Biochemist: The target is a thiol-disulfide isomerase/thioredoxin from Geodermatophilaceae.

Target sequence: MRARLVGGLLAAALSAGCATAQSNGTTGRTGSATAEAAPPAPACEQLPEDLVPAGADALPPLTLPCLGPGADVALDRLTGRPTLVNLWATWCGPCREEMPLLQEAYARHREQVRFLGVDVQDDPDAARWFLAEHDIDYPHAVDADGALLRELGIRGLPVTLALDADGRVVERVVGQLTSAELQRLIDDLVRSSDGA

Starting nanobody: QVQLQESGGGLVQPGGSLRLSCAASGFTVGDYYMSWVRQAPGEGREWVSSIMARTGKTYYADSVKGRFTIARDNVKNTLYLLMDSLKSDDTAVYYCARIDLGPGGKDSWGQGTQVTVSS

This is the structural model for those sequences.
């Protein structure tokens, strides 16, 4: 942060005493994110190279950049563990409303279930800010062009996909999750991983 | 009451230019994260550009970077999207939005203005 106003007086104060200390705009928005750059989003893990790609009923073979640091995410290699995939965008109000539920579930179940957010057709800096402001700790990938939505025939957000350990889509929830729906998805995924 | 009203859309040839306006009332545009989002026929919504509260830092989708400019005028309380080098792929309804990213935040959207790029 530049905490300096050095010259705001050049015209108005008739003083050549220079600008008081100038700072970059560090004041936050009223009811909005801070003016500062967002911290990095959570890192994406490098998936083991020897994972077998998913077969039929898998996600499309798209490779999406990580929103944070780390490896690109190959969607057809989300195997070896059950995975919950949540498609969202910052401009989607219901998407933002449900994310605290997903974070709570992640905190309780991260050792049994992989969580992945997919930020779709969105401003990636707004997404990073949102994740930081709301303490969202699970990894996110970016679908800038909406390719995943098109491949799945999805016309609205949010969407939550449950993948079994073979990477097969076993359930799809369209629209804002309830706590009960999320709990059921998690319970089903934990059971499918042999009680892991 | 918060209101957003877009204007300035229309029919334009490829390579042409348009300036969209979004007149705001009930709040000050400089105090909020403001965005342009577009929707082509049969497609989902696609983020176009945003401007941060206070600092005015601007962001652009890769598809429009270098061709579009977002700006605001706090005196007129208006958000702008200056569109140059328009292509047929830019044909869409363009929405102005006030997006509240804070806890419990609520969004406000305009009704949209149509931009059609055709020869």
């Amino acid at each position: 942060m530049r905490a300096r106003l050095v010259g705001g007086l050049l015209a108005a104060a008739l003083s050549a005493g220079c600008a008081t200390a100038q700072s970059n705009g560090t004041t936050g928005r009223t009811g909005s994110a801070t003016a500062e750059a967002a911290p990095p989003a959570p890192a994406c893990e490098q998936l083991p190279e020897d994972l077998v790609p998913a077969g039929a009923d898998a996600l499309p073979p798209l490779t999406l950049p990580c929103l944070g640091p780390g490896a690109d995410v190959a969607l057809d290699r989300l195997t070896g563990r059950p995975t919950l995939v949540n498609l969202w965008a910052t401009w989607c109000g219901p998407c933002r409303e449900e994310m605290p539920l997903l974070q709570e579930a992640y905190a309780r179940h991260r050792e049994q279930v992989r969580f992945l957010g997919v930020d779709v057709q969105d401003d990636p800096d707004a997404a990073r800010w949102f994740l930081a402001e709301h303490d969202i700790d699970y990894p996110h990938a970016v679908d800038a062009d909406g390719a995943l939505l098109r491949e799945l025939g999805i016309r609205g957000l949010p969407v939550t996909l449950a993948l079994d350990a073979d990477g097969r889509v076993v359930e799809r929830v369209v629209g804002q999750l309830t706590s009960a729906e999320l709990q059921r998805l998690i319970d089903d995924l934990v059971r499918s991983s042999d009680g892991a | 009451q918060v209101q957003l009203q877009e204007s300035g859309g229309g029919l334009v040839q490829p390579g042409g230019s348009l300036r969209l306006s979004c007149a705001a009332s009930g709040f000050t545009v400089g105090d909020y994260y403001m965005s342009w989002v577009r929707q082509a026929p049969g497609e989902g919504r696609e983020w176009v550009s945003s401007i941060m509260a206070r600092t005015g830092k601007t962001y652009y989708a890769d598809s429009v970077k270098g061709r579009f400019t977002i700006a605001r005028d706090n005196v007129k309380n208006t958000l702008y999207l200056l569109m140059d080098s328009l292509k047929s792929d830019d044909t869409a309804v363009y929405y102005c939005a006030r997006i509240d990213l804070g806890p419990g935040g609520k969004d406000s959207w305009g009704q949209g203005t149509q931009v059609t790029v055709s020869s």

Structural biologist: All structures and binding changes here are computational predictions, not measurements.

Biochemist: What happens with Ile99→Arg, in the binder's CDR3?

Structural biologist: It is predicted to bind worse. Ile99 rests against the target's Trp91, whereas the arginine variant has no reliably modelled binding position. A long, charged side chain is probably a poor replacement for compact hydrophobic packing on that indole ring.

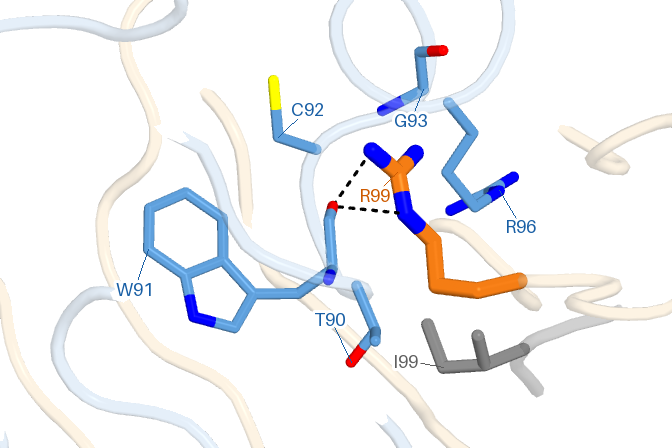
Ile99→Arg, with the old side chain in gray, the new one in orange, and target residues including Thr90, Trp91 and Arg96 in blue. Dashes in these pictures mark polar contacts in a single prediction; only those that persist from model to model count as bonds in the text.

Biochemist: And Asp100→Asn, next door?

Structural biologist: The modelled interaction gets weaker. Asp100 only grazes the target's Gly31 and Arg96, and with asparagine the complex becomes uncertain. The shape hardly changes, so a lost attraction to the positive Arg96 may matter, though such faint contacts can't establish that.

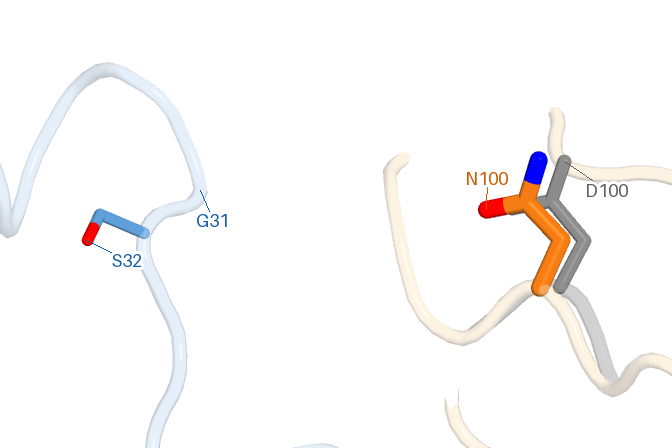
Asp100→Asn beside the target's Gly31 and Ser32.

Biochemist: How does Ser50→Arg fare in CDR2?

Structural biologist: Predicted binding is worse. Ser50 lightly touches the target's Asp123. Arginine might seem a natural partner for that acid, but no convincing complex emerges, perhaps because there is room only for a small residue.

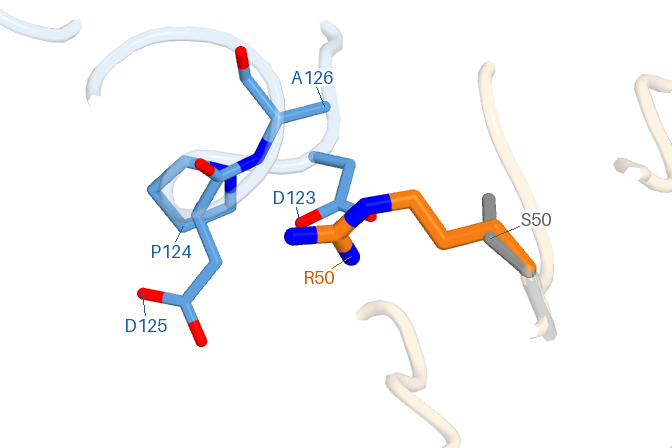
Ser50→Arg laid onto the earlier design's pose, with the target's Asp123, Pro124, Asp125 and Ala126.

Biochemist: What about Thr55→Trp, in the same loop?

Structural biologist: That weakens the modelled interaction. Thr55 lies against Ala35 in a target loop, and the tryptophan variant can't be placed with confidence. The big indole may crowd a spot that suits a short side chain.

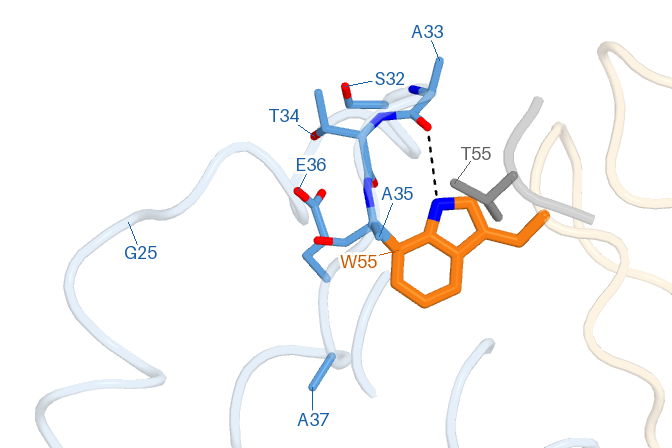
Thr55→Trp with the target's Gly25 and the stretch from Ser32 to Ala37.

Biochemist: What does Leu101→Phe do in CDR3?

Structural biologist: The variant is predicted to bind worse. Leu101 nestles among the target's Thr90, Ala126 and Trp129 and has a backbone hydrogen bond with His134. Phenylalanine is also hydrophobic, yet leaves the binding position in doubt, which suggests that shape matters here.

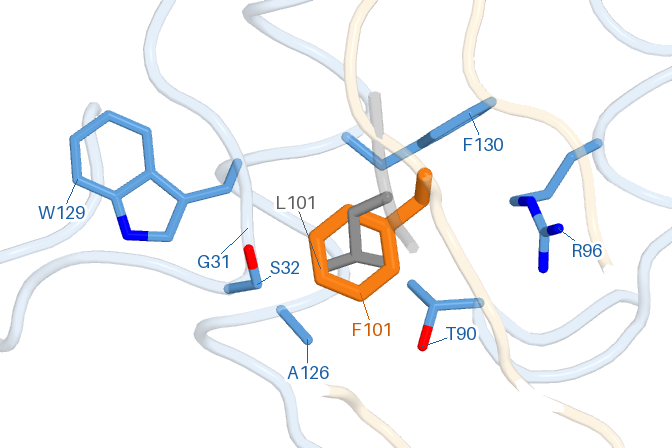
Leu101→Phe among target residues including Thr90, Ala126, Trp129 and Phe130.

Biochemist: And Tyr59→Phe in CDR2?

Structural biologist: The interaction is modelled as weaker. Tyr59 leans on the target's Asp125, and without its hydroxyl no dependable arrangement is found. A polar tip may suit that acidic neighbour, although no hydrogen bond is predicted between them.

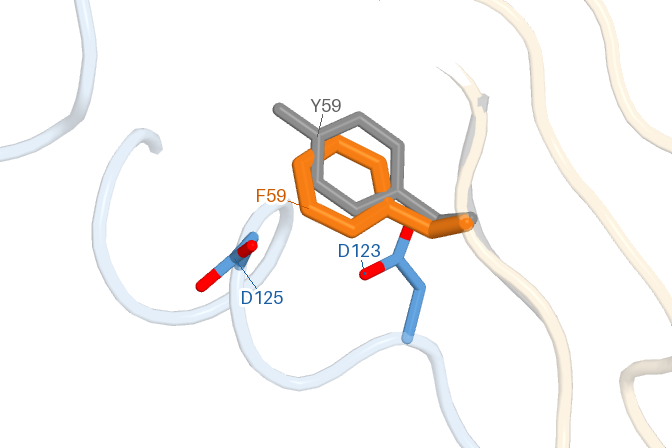
Tyr59→Phe superimposed on the earlier design's pose, near the target's Asp123 and Asp125.

Biochemist: What comes of Arg54→Ser, also in CDR2?

Structural biologist: It is predicted to bind worse, so the starting nanobody remains the best design so far. Arg54 just brushes the target's Thr27 and Arg29, and the serine variant's placement is uncertain. Those marginal contacts don't explain the loss.

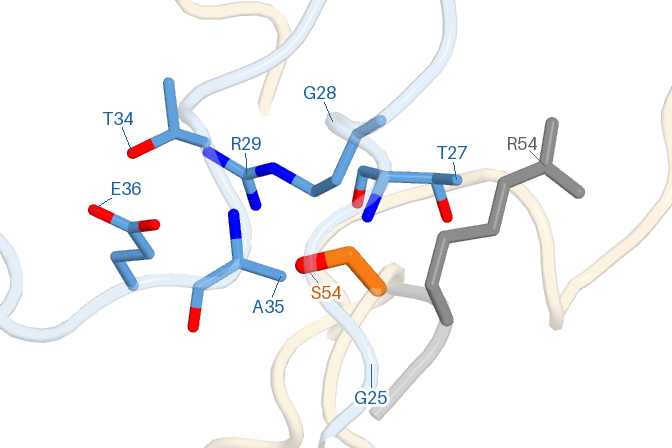
Arg54→Ser laid onto the earlier design's pose, with target residues including Thr27, Arg29 and Glu36.

Biochemist: How about Met52→Phe, in that loop too?

Structural biologist: This one is predicted to bind better and becomes the best design so far. Met52 lay against the target's Thr34. Now the binder shifts, and Phe52 meets Ala126 and Trp129 on a target helix. A rigid aromatic ring plausibly fits their methyl and indole groups better than flexible methionine does.

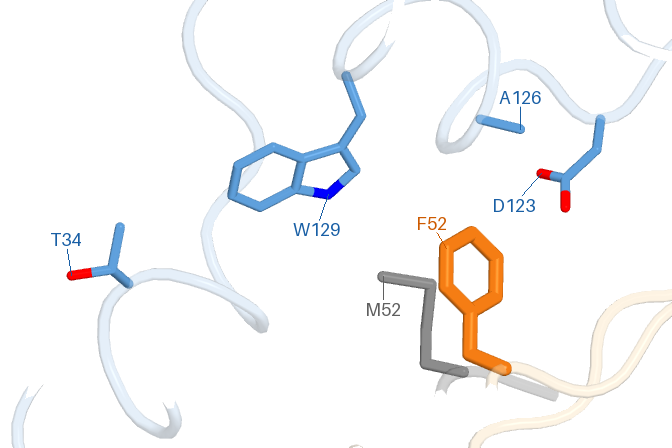
Met52→Phe with the target's Thr34, Asp123, Ala126 and Trp129.

Biochemist: With Phe52 carried forward, what does Gly105→Leu do in CDR3?

Structural biologist: The modelled interaction gets much weaker. Gly105 only skims the target's Arg96, and leucine leaves no trustworthy complex. The loop may need glycine's backbone freedom, or simply lack space for a side chain.

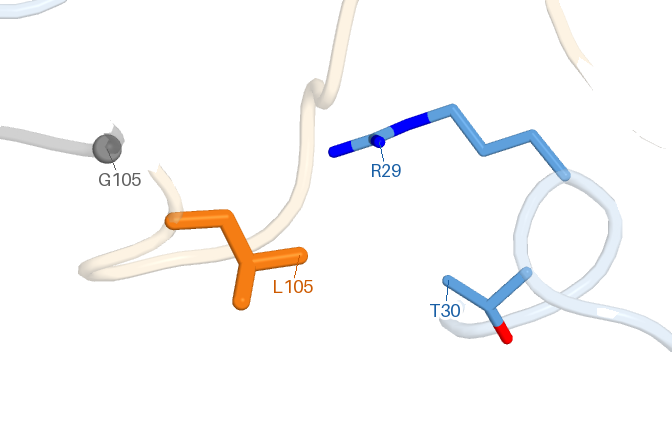
Gly105→Leu near the target's Arg29 and Thr30.

Biochemist: Back in CDR2, what about Ser50→Lys?

Structural biologist: It is predicted to bind far worse. In the Phe52 design, Ser50 hydrogen-bonds to the target's Asp123, while the lysine variant can't be positioned reliably. Arginine lost here too, so a short hydrogen-bond donor seems more useful than a long side chain of complementary charge.

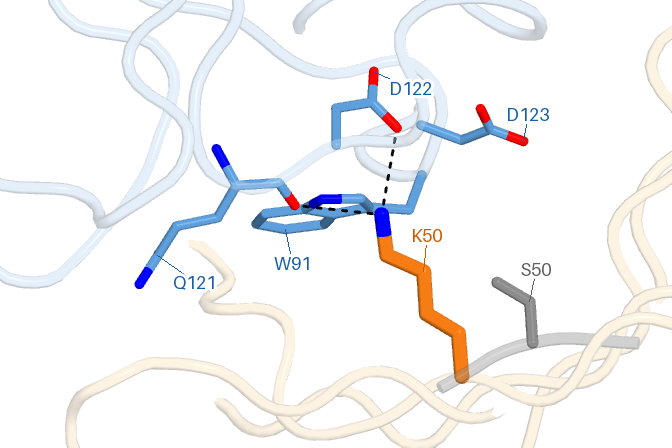
Ser50→Lys with the target's Trp91, Gln121, Asp122 and Asp123.

Biochemist: And Leu101→Glu in CDR3?

Structural biologist: Predicted binding is much worse. At this stage Leu101 sits against the target's Thr90, and glutamate gives no credible binding arrangement. Putting a carboxylate into this largely nonpolar patch probably costs too much in lost hydration.

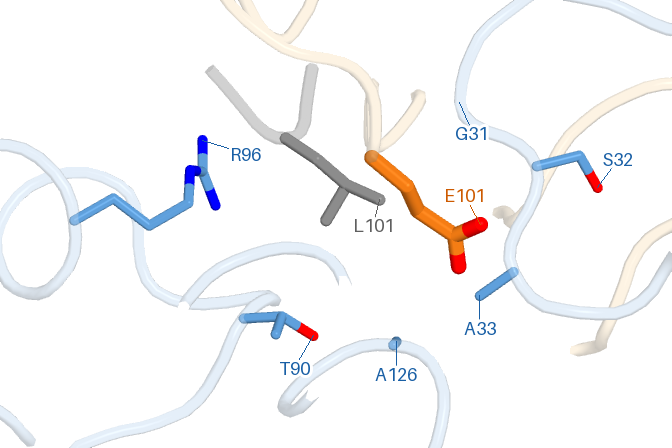
Leu101→Glu among target residues including Thr90, Arg96 and Ala126.

Biochemist: How does Leu101→Phe behave now that the binder carries Phe52?

Structural biologist: The modelled interaction gets weaker. Phe101 keeps leucine's contact with the target's Thr90, adding Ala126 and a backbone hydrogen bond with His134. However, the binder shifts and its Phe52 comes away from that same alanine. The rings may compete for one surface, so a local gain can cost more elsewhere.

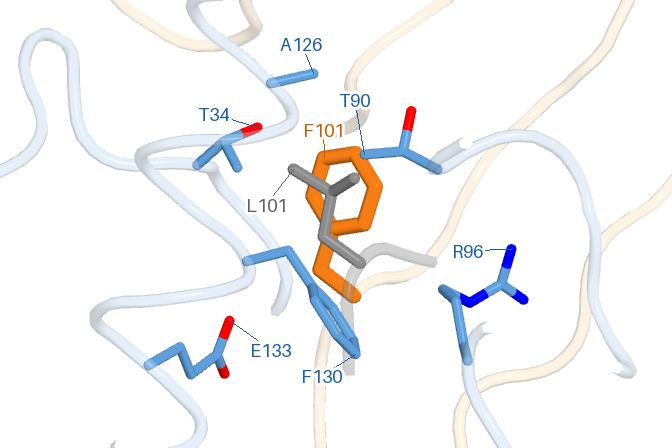
Leu101→Phe with the old binder laid onto the new pose, near target residues including Thr90, Ala126 and Phe130.

Biochemist: What does Phe52→Lys do in CDR2?

Structural biologist: That variant is predicted to bind far worse. The ring that lay against the target's Ala126 and Trp129 gives way to a flexible, charged chain, and the complex is no longer well defined. This fits the idea that the helix favors an aromatic partner here.

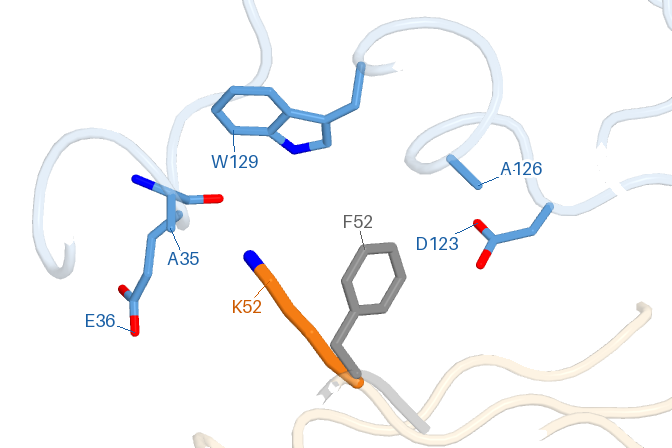
Phe52→Lys overlaid on the earlier design's pose, with target residues including Asp123, Ala126 and Trp129.

Biochemist: And the neighbouring substitution, Ala53→Pro?

Structural biologist: The modelled interaction gets stronger, and Pro53 joins Phe52 in the best design so far. Ala53 had no consistent target contact, and proline merely grazes the target's Ala33. Elsewhere, the binder's Leu101 regains its backbone hydrogen bond with the target's His134. Proline restricts the backbone, so it may help indirectly by holding CDR2 in a favorable shape.

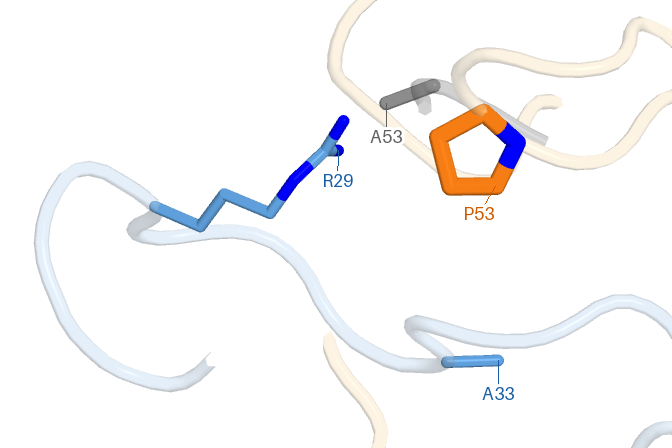
Ala53→Pro near the target's Arg29 and Ala33.

Biochemist: On that design, what happens with Arg54→Asn?

Structural biologist: It is predicted to bind better, so Asn54 is carried forward too. Arg54 has no steady target contact by now, and asparagine only brushes the target's Thr34, so the contacts offer little explanation. Serine also removed the charge and lost, but in the starting design. Either asparagine's backbone preferences or the remodelled loop could account for the difference.

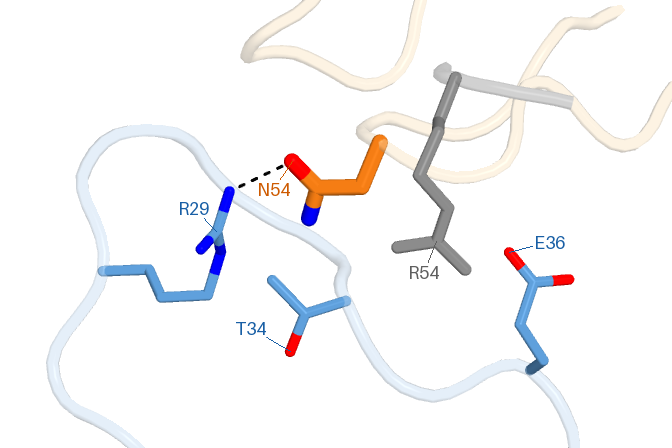
Arg54→Asn with the target's Arg29, Thr34 and Glu36.

Biochemist: What does the round with Asp100→Thr in CDR3 show?

Structural biologist: A weaker modelled interaction, so aspartate stays. Its glancing contact with the target's Arg96 becomes a backbone hydrogen bond with threonine. The binder also moves: its Thr55 gains the target's Ala35, while its Phe52 loses the target's Ala126. That loss may outweigh the gains, and since asparagine also did worse, the negative charge may count.

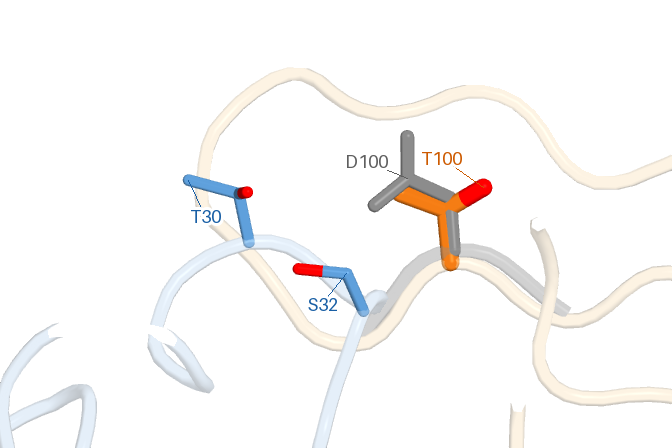
Asp100→Thr beside the target's Thr30 and Ser32.

Biochemist: How about Leu101→Ile?

Structural biologist: It is predicted to bind far worse. Leu101 now fits against the target's Thr90, Ala126, Trp129 and Phe130, alongside its backbone hydrogen bond with His134. The isoleucine variant can't be placed with any assurance. The two residues are isomers, so branching closer to the backbone probably spoils the fit or the loop's shape.

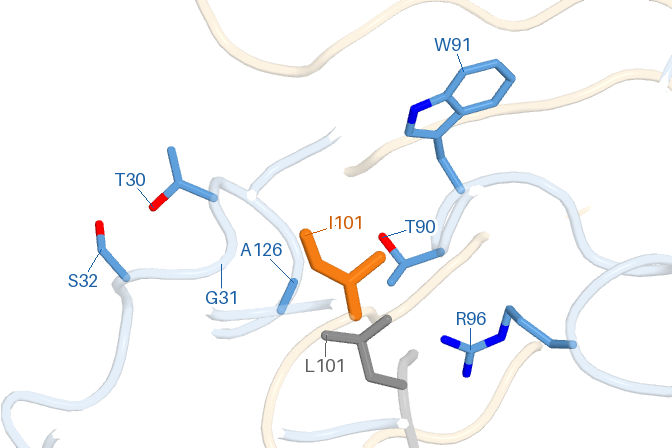
Leu101→Ile among target residues including Thr90, Trp91, Arg96 and Ala126.

Biochemist: And Asp31→Gly, in the binder's CDR1?

Structural biologist: Predicted binding is about the same, and the substitution isn't kept. Neither residue makes a lasting contact with the target, which probably explains why losing the side chain matters so little.

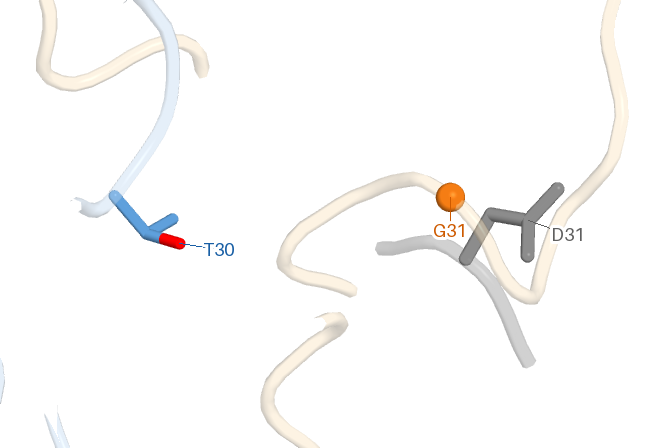
Asp31→Gly with the target's Thr30.

Biochemist: Which design is best overall?

Structural biologist: The one with Met52→Phe + Ala53→Pro + Arg54→Asn, numbered sequentially along the chain rather than by an antibody scheme. It is predicted to bind far better than the start, with a confidently modelled interface.

Final sequence: QVQLQESGGGLVQPGGSLRLSCAASGFTVGDYYMSWVRQAPGEGREWVSSIFPNTGKTYYADSVKGRFTIARDNVKNTLYLLMDSLKSDDTAVYYCARIDLGPGGKDSWGQGTQVTVSS

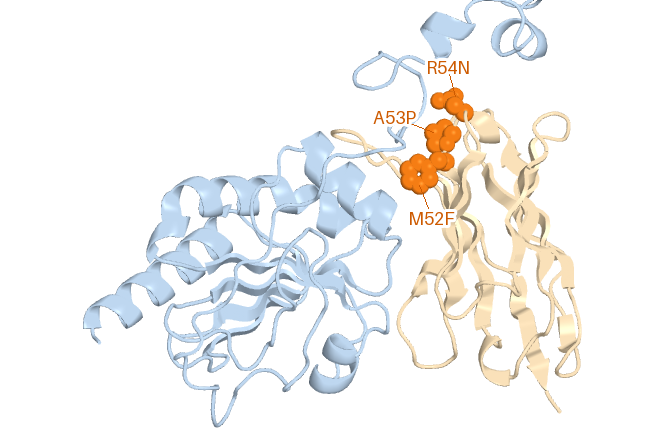
The whole final complex, with the target in pale blue, the binder in pale orange and the side chains that differ from the start as orange spheres.

Biochemist: So what does this target want from a binder?

Structural biologist: The predictions favor hydrophobic cover for the target's Trp91, supplied by the binder's Ile99 with framework residues Arg45 and Trp109. They also favor closely fitted nonpolar side chains around the target's Ala126. That means phenylalanine at binder position 52, which ends up against the target's Ala33, Asp125 and Ala126, and leucine at 101, which beats phenylalanine, isoleucine and glutamate.

Polar contacts surround this packing. The target's Asp123 takes hydrogen bonds from the binder's Tyr33 and Ser50, and its Asp125 lies against the binder's Tyr59. The binder's Trp47 pairs backbone to backbone with the target's Gln121, and the binder's Asp107 forms a salt bridge with the target's Arg96. Tyr33, Asp107 and the framework were never varied, so their importance is inferred from contacts alone.

Within the binder's loops, the predictions favor Pro53 followed by Asn54, and keeping Thr55, Asp100 and Gly105. They argue against long basic side chains at 50, added bulk at 55 or 105, removing Tyr59's hydroxyl, and putting charge at 52, 99 or 101.